User: Which surface of the target does this minibinder cover? The target is a DUF4286 family protein from unclassified Dysgonomonas, possibly just one domain of it.

Target sequence: MFIYNTTFHIDDDILDDGLVFLKKVYIPQALVSGELYEARLSFIHHQHEESGSSFSLQFRTQSVEDLNNWAQTDGFILQQKMVELFGNKMTGFNTLLEEIDFYK

Starting binder sequence: SSALRYLRDVLEKAIEEAEQGDPEAIERAEEAFEFMAQNGIGMDDLGMTEEDEKELNRLIAQLMELNQRFLQQQIAMIMAAKKNQ

Computed backbone of the complex, before any changes:
Amino acid sequence: MFIYNTTFHIDDDILDDGLVFLKKVYIPQALVSGELYEARLSFIHHQHEESGSSFSLQFRTQSVEDLNNWAQTDGFILQQKMVELFGNKMTGFNTLLEEIDFYK
Amino acid sequence: SSALRYLRDVLEKAIEEAEQGDPEAIERAEEAFEFMAQNGIGMDDLGMTEEDEKELNRLIAQLMELNQRFLQQQIAMIMAAKKNQ
Repeated sequence: MFIYNTTFHIDDDILDDGLVFLKKVYIPQALVSGELYEARLSFIHHQHEESGSSFSLQFRTQSVEDLNNWAQTDGFILQQKMVELFGNKMTGFNTLLEEIDFYK
Repeated sequence: SSALRYLRDVLEKAIEEAEQGDPEAIERAEEAFEFMAQNGIGMDDLGMTEEDEKELNRLIAQLMELNQRFLQQQIAMIMAAKKNQ
């Protein structure tokens, strides 16, 4: 089981638009193929006040094969949309996590 | 502005390092964004011309594309390791 994490940073003046994009465009489109599932969008709290806001968006995926297919299709399109809409004011950098164990 | 020059220099270096295959180059670029944010410096504070904005947008897009290439490389290594078991 893998987790695909993207850490987004959204500048203050486009924060509302950036969040609308994540919630109404990015996440719904990312889930269409079923290759990614269980979307979790989290605000990242910092101990110090800073310019802009950071968010973690995580999806589960069953395999790196599924993730690779998604990244080359929906993932590519969604990244292009983000860049076209927001330029330098919204960034997203991804990290691949492998779930070792799941505890309840 | 000096903050703009700092950011552009860091991003240009990170892109060069990432193109040479350094997987930590993306993290160093992310740290520069975080450093600016922690000091209260947003994109509107950089005093950018239209040309500056276009160049910064290009550098950021290039860096995110390189991040995707590293993801693909990680995926390929995991798939190769599975075949060798």

Expert: It covers a patch of strands, including the target's Phe93 and Asn94, and reaches the neighboring helices and the loops carrying Asp11, Ser51 and Asn88. The binder uses its second and third helices and the loop between them. Every structure and effect described here is computed, not measured. Each design is compared with the template, the best binder so far, which at first is the starting sequence.

User: What does F33V do? Phe33, in the binder's second helix, only grazes the target's Phe93.

Expert: Predicted affinity falls. Val33 makes no lasting contact, and the binder's Gly42 loses its backbone hydrogen bond to the target's Ser51. The large ring may help support the nearby binder loop.

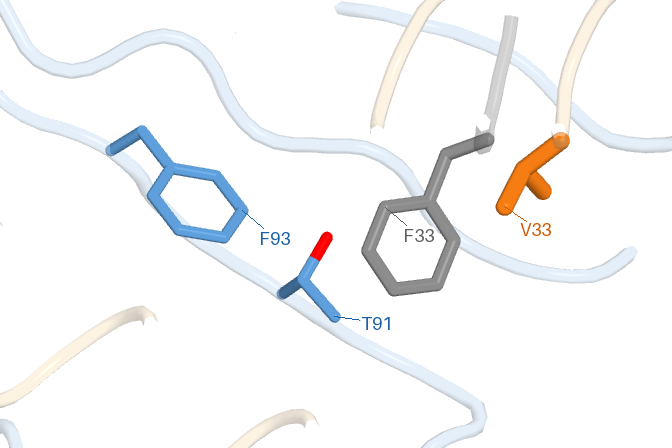
F33V near the target's Thr91 and Phe93, with the old side chain gray, the new one orange and target residues blue. Throughout, dashed lines are the polar contacts of just the one model drawn; the text counts only contacts that most of the models share.

User: What about A37L+I75H? The binder's Ala37 rests against the target's Glu50 and shares a backbone hydrogen bond with Ser51. Ile75, in the third helix, lies against the target's Val64, Leu67 and Asn68.

Expert: This design is predicted to bind far more weakly, and its placement is too uncertain to read contacts from. Leucine may crowd the target loop, or polar histidine may suit the largely hydrophobic patch poorly.

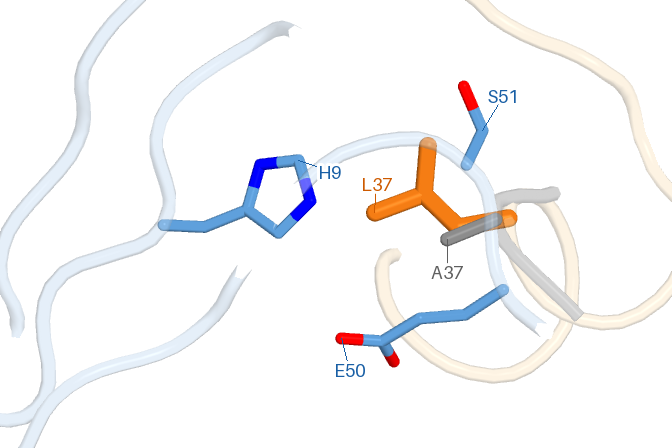
A37L with the target's His9, Glu50 and Ser51.

User: The binder's loop residue Asp44 forms a salt bridge with the target's Lys89, but sits near the like charges of Asp11 and Asp13. How does D44Y fare?

Expert: It is expected to hurt. Tyr44 finds no stable partner, and the binder's Ala37 loses hold of the target's Glu50 and Ser51. The salt bridge may be worth more than the repulsion costs.

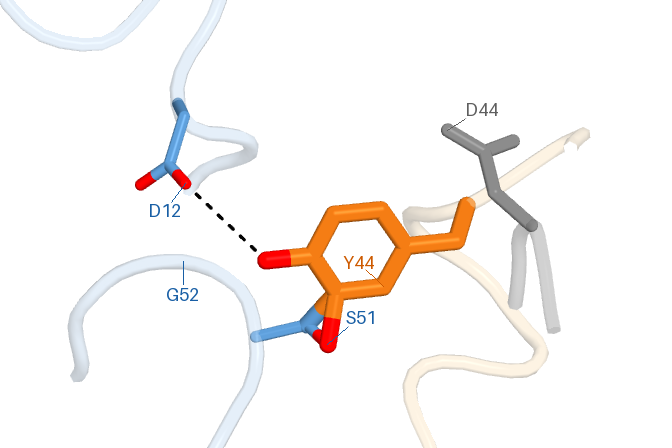
D44Y, with the old binder laid onto the new pose, and the target's Asp12, Ser51 and Gly52.

User: And G42L+M43T, in the same loop? Gly42's backbone bonds to the target's Ser51, while Met43 makes a backbone hydrogen bond to Asp11 and leans on both Asp11 and Asn88.

Expert: The predicted effect is negative. Leu42 has no consistent contact, and Thr43 merely brushes the target's Asp11 and Ser51. The loop may need glycine's flexibility, methionine's reach or both.

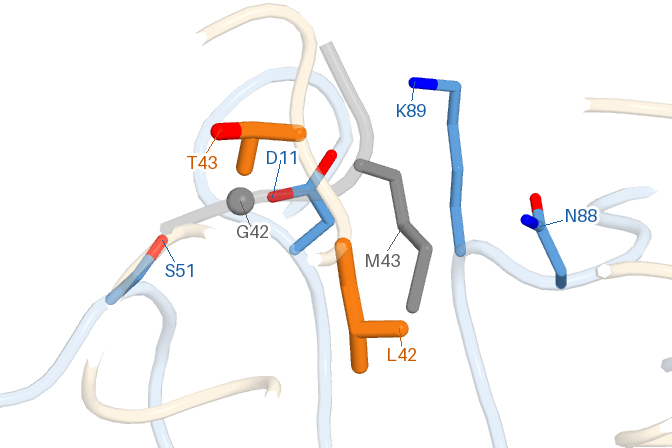
G42L+M43T with the target's Asp11, Ser51, Asn88 and Lys89.

User: What happens with E53L+M64L, in the third helix? Glu53 skims the target's Asn88, and Met64 nestles among the target's Met82, Thr91, Gly92 and Phe93.

Expert: Predicted affinity falls. Leu53 still only skims Asn88, and Leu64 keeps just Phe93. Branched leucine probably fills that site less well than long, flexible methionine, though the two changes cannot be separated.

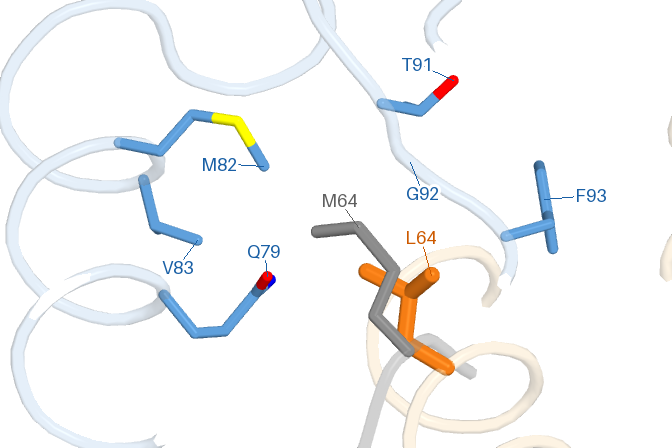
M64L with the target's Met82, Thr91, Gly92 and Phe93.

User: The binder's Asn67 lies against the target's Phe93 and hydrogen-bonds to Asn94, including its backbone. What does N67D do?

Expert: Predicted affinity rises, and this design becomes the template. Asp67 keeps the same contacts, and the binder's Leu71 now also meets the target's Asn94. A charged carboxylate may accept those hydrogen bonds more strongly than an amide of similar shape.

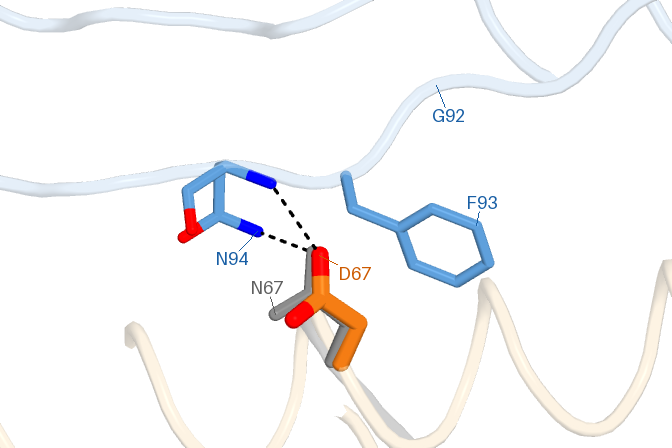
N67D with the target's Gly92, Phe93 and Asn94.

User: How about Q68E+I78L? In this template, the binder's Gln68 hydrogen-bonds to the target's Tyr4, and Ile78 sits against the target's Phe2 and Val64.

Expert: The pair is predicted to be harmful. Glu68 loses the bond and only grazes the target's Asn94, while Leu78 keeps Val64 but not Phe2. Either loss could account for the result.

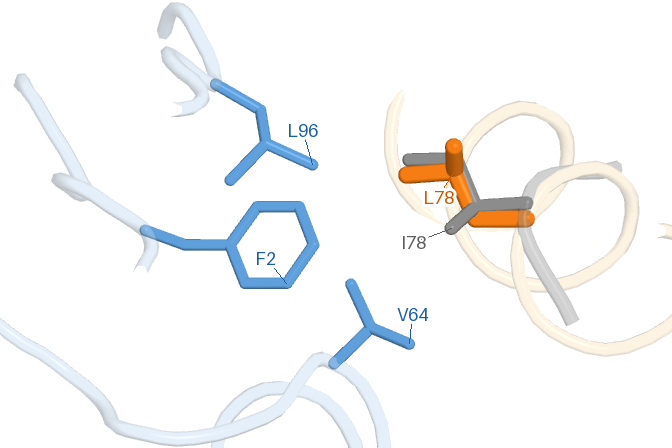
I78L with the target's Phe2, Val64 and Leu96.

User: What of M64R+D67N? The binder's Met64 fills the site between the target's Met82 and Phe93, and Asp67 touches Phe93 and bonds to Asn94.

Expert: Predicted affinity falls sharply. Arg64 trades its packing for a hydrogen bond to the backbone of the target's Met90, and Asn67 bonds to Asn94 only through that residue's backbone. Restoring Asn67 undoes the earlier gain, but the size of the drop suggests that a charge also suits the Met64 site poorly.

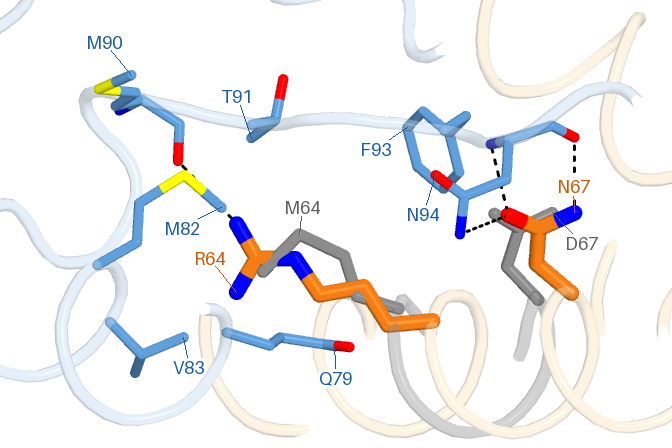
M64R+D67N with the target's Met82, Met90, Phe93 and Asn94.

User: And G40Q+N57K? Gly40, in the binder's loop, lightly touches the target's Glu50 and Ser51. Asn57 rests on the target's Gly87 and Asn88, bonding to Asn88's side chain and backbone.

Expert: The predicted effect is strongly negative. Gln40 holds no contact, Lys57 retains only Gly87, and the binder's Gly42 lets go of Ser51. Lysine is long and cannot accept hydrogen bonds through its side chain, which may explain the lost grip on Asn88. Replacing glycine may also strain the loop.

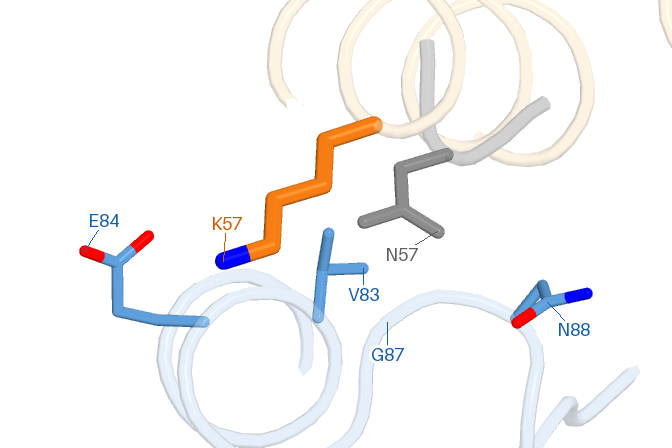
N57K with the target's Val83, Glu84, Gly87 and Asn88.

User: What does Q68E do alone, given Gln68's hydrogen bond to the target's Tyr4?

Expert: It is predicted to bind more weakly than the template. Glu68 again loses that bond, just brushing the target's Ala71 and Asn94. This position seems to prefer a neutral amide, and the earlier pair's decline need not have come from I78L.

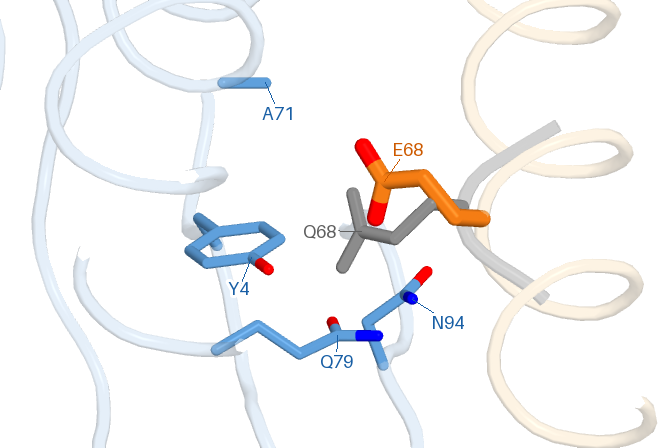
Q68E with the target's Tyr4, Ala71, Gln79 and Asn94.

User: What about N57D+I60V? The binder's Asn57 touches the target's Gly87 and bonds to Asn88, and Ile60 presses against Asn88.

Expert: This design is predicted to bind more tightly and becomes the template, keeping Asp67. Asp57 preserves the hydrogen bonds, Val60 still meets Asn88, and the binder's Met43 regains its backbone bond to the target's Asp11. Aspartate may be a better acceptor, or valine an easier fit, but neither change is tested alone.

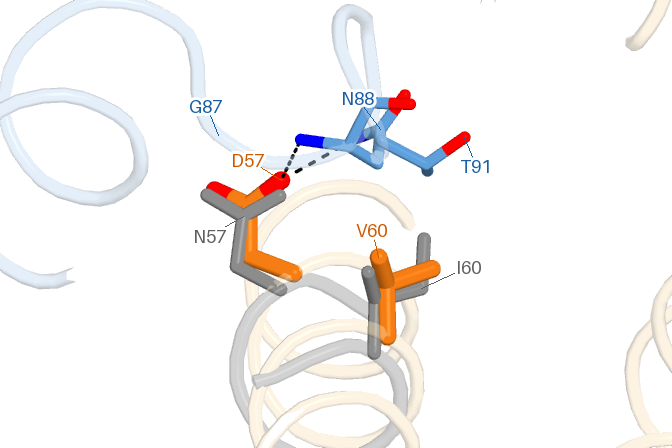
N57D+I60V with the target's Gly87, Asn88 and Thr91.

User: How does Q38N+Q74W fare? The binder's Gln38 grazes the target's His48 and Glu49, and Gln74 lies against the target's Leu96.

Expert: It is expected to hurt badly. No reliable binding arrangement emerges, so contacts cannot explain the loss. Tryptophan might be too bulky beside Leu96, but shortening residue 38 could matter too.

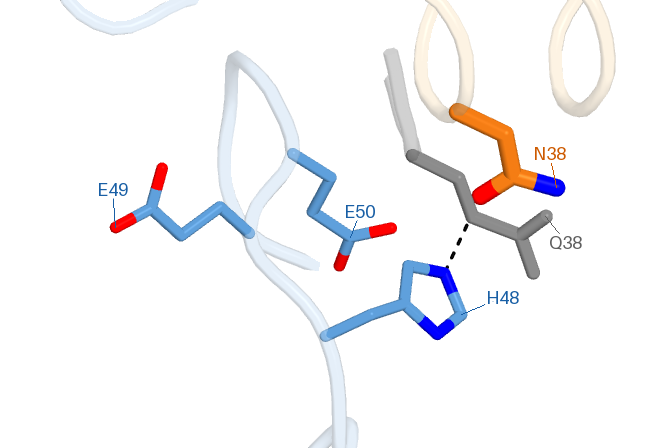
Q38N with the target's His48, Glu49 and Glu50.

User: And A37K+L56H? The binder's Ala37 now lightly touches the target's His9, Glu49, Glu50 and Ser51, while Leu56 leans on Asn88.

Expert: Predicted affinity falls steeply. Lys37 reaches the target's His9 and forms a salt bridge with Asp11, but His56 makes no lasting contact, and the binder's Gly42 and Met43 lose their backbone bonds to the target. Both designs that enlarge Ala37 fare poorly, hinting at limited room, although each carries a second change.

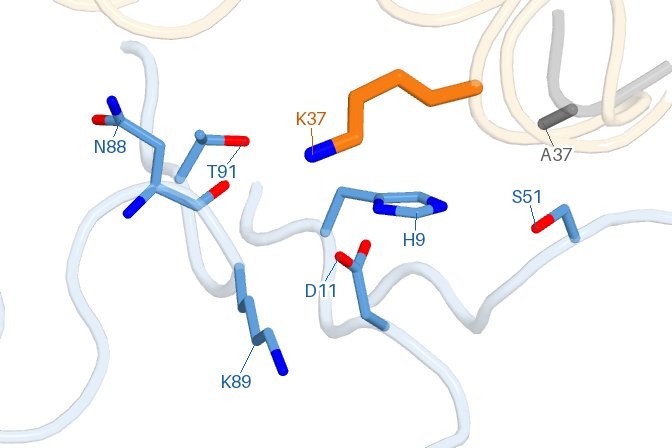
A37K with the target's His9, Asp11, Ser51 and Lys89.

User: What happens with I26M+L56F? Ile26, in the binder's second helix, sits against the target's Phe93, and Leu56 against Asn88.

Expert: These changes are predicted to be harmful together. Phe56 keeps Asn88, but Met26 hardly reaches Phe93, and the binder's Leu63 and Met64 lose that ring too. Although the binder's Phe33 now meets it, the packing there probably loosens overall.

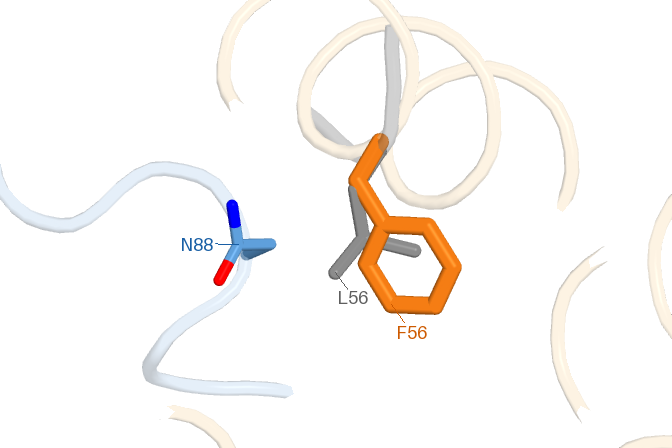
L56F with the target's Asn88.

User: What about M36L+E53N? Met36, in the binder's second helix, has no regular target contact, and Glu53 only skims the target's Asn88.

Expert: The predicted effect is positive, and both changes join the template. Asn53 hydrogen-bonds to Asn88, something the leucine tried there earlier could not do with its side chain. That bond is a plausible reason, though Leu36, still without a stable target contact, might help the binder's own packing.

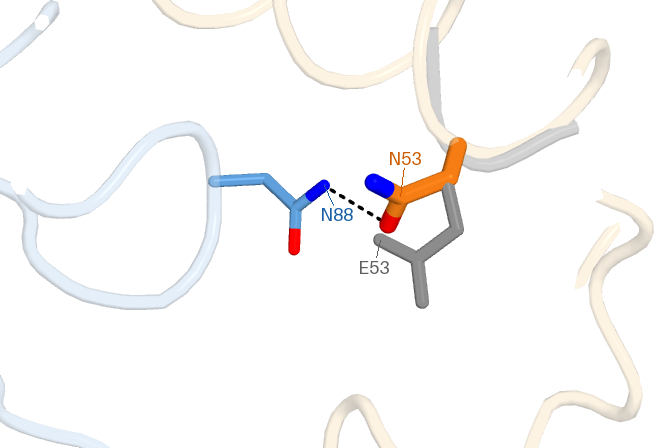
E53N with the target's Asn88.

User: The binder's Glu30 rests against the target's Phe93. What does E30M do?

Expert: Predicted affinity falls. Met30 still rests on Phe93, and the binder's Ala37 adds a contact with the target's Glu49, so the contacts do not explain the decline. A more hydrophobic neighbor for that ring is not automatically better.

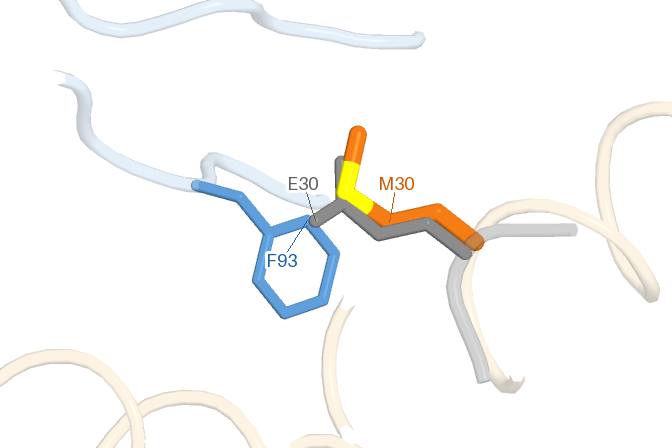
E30M with the target's Phe93.

User: Which design is best overall?

Expert: The template carrying M36L+E53N+N57D+I60V+N67D. It is predicted to bind far more tightly than the starting binder, and its interface is modelled with confidence.

Final binder sequence: SSALRYLRDVLEKAIEEAEQGDPEAIERAEEAFEFLAQNGIGMDDLGMTEEDNKELDRLVAQLMELDQRFLQQQIAMIMAAKKNQ

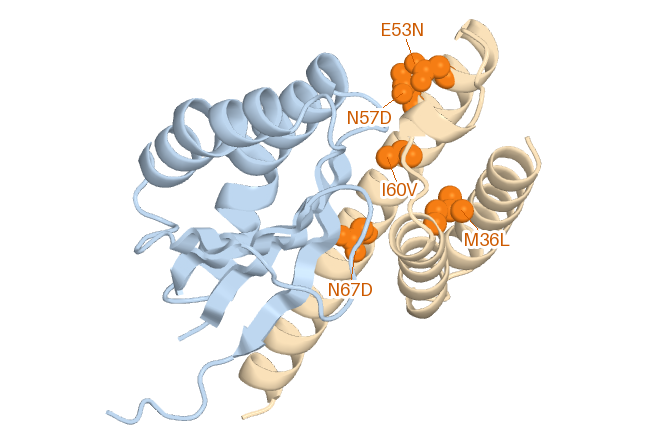
The whole final complex, with the target pale blue, the binder pale orange and side chains that differ from the start as orange spheres.

User: So what does this target want from a binder?

Expert: The predictions favor short polar side chains where the target offers hydrogen bonds. The clearest case is the binder's Asp67, facing the target's Asn94. Around the target's Asn88, they favor the binder's Asn53 and Asp57, backed by aliphatic Leu56 and Val60, though that evidence comes from paired changes. Binder position 68 does better as glutamine, bonding to the target's Tyr4, than as glutamate.

They also favor keeping the starting packing. The binder's Ile26, Glu30, Leu63 and Met64 surround the target's Phe93, with the flexible methionine reaching the target's Met82. Farther along, the binder's hydrophobic Leu71, Ile75 and Ile78 cover the target's Tyr4, Leu96, Val64 and Phe2. Near the target's loops, the preferred designs keep the binder's Phe33, small Ala37, Gly40 and Gly42, long Met43, and Asp44 for its salt bridge to the target's Lys89.

The predictions argue against bulk at binder positions 37 and 74, positive charge at 57 and 64, and histidine at 56 and 75. Each of those warnings comes from a design with two changes, so the blame remains uncertain.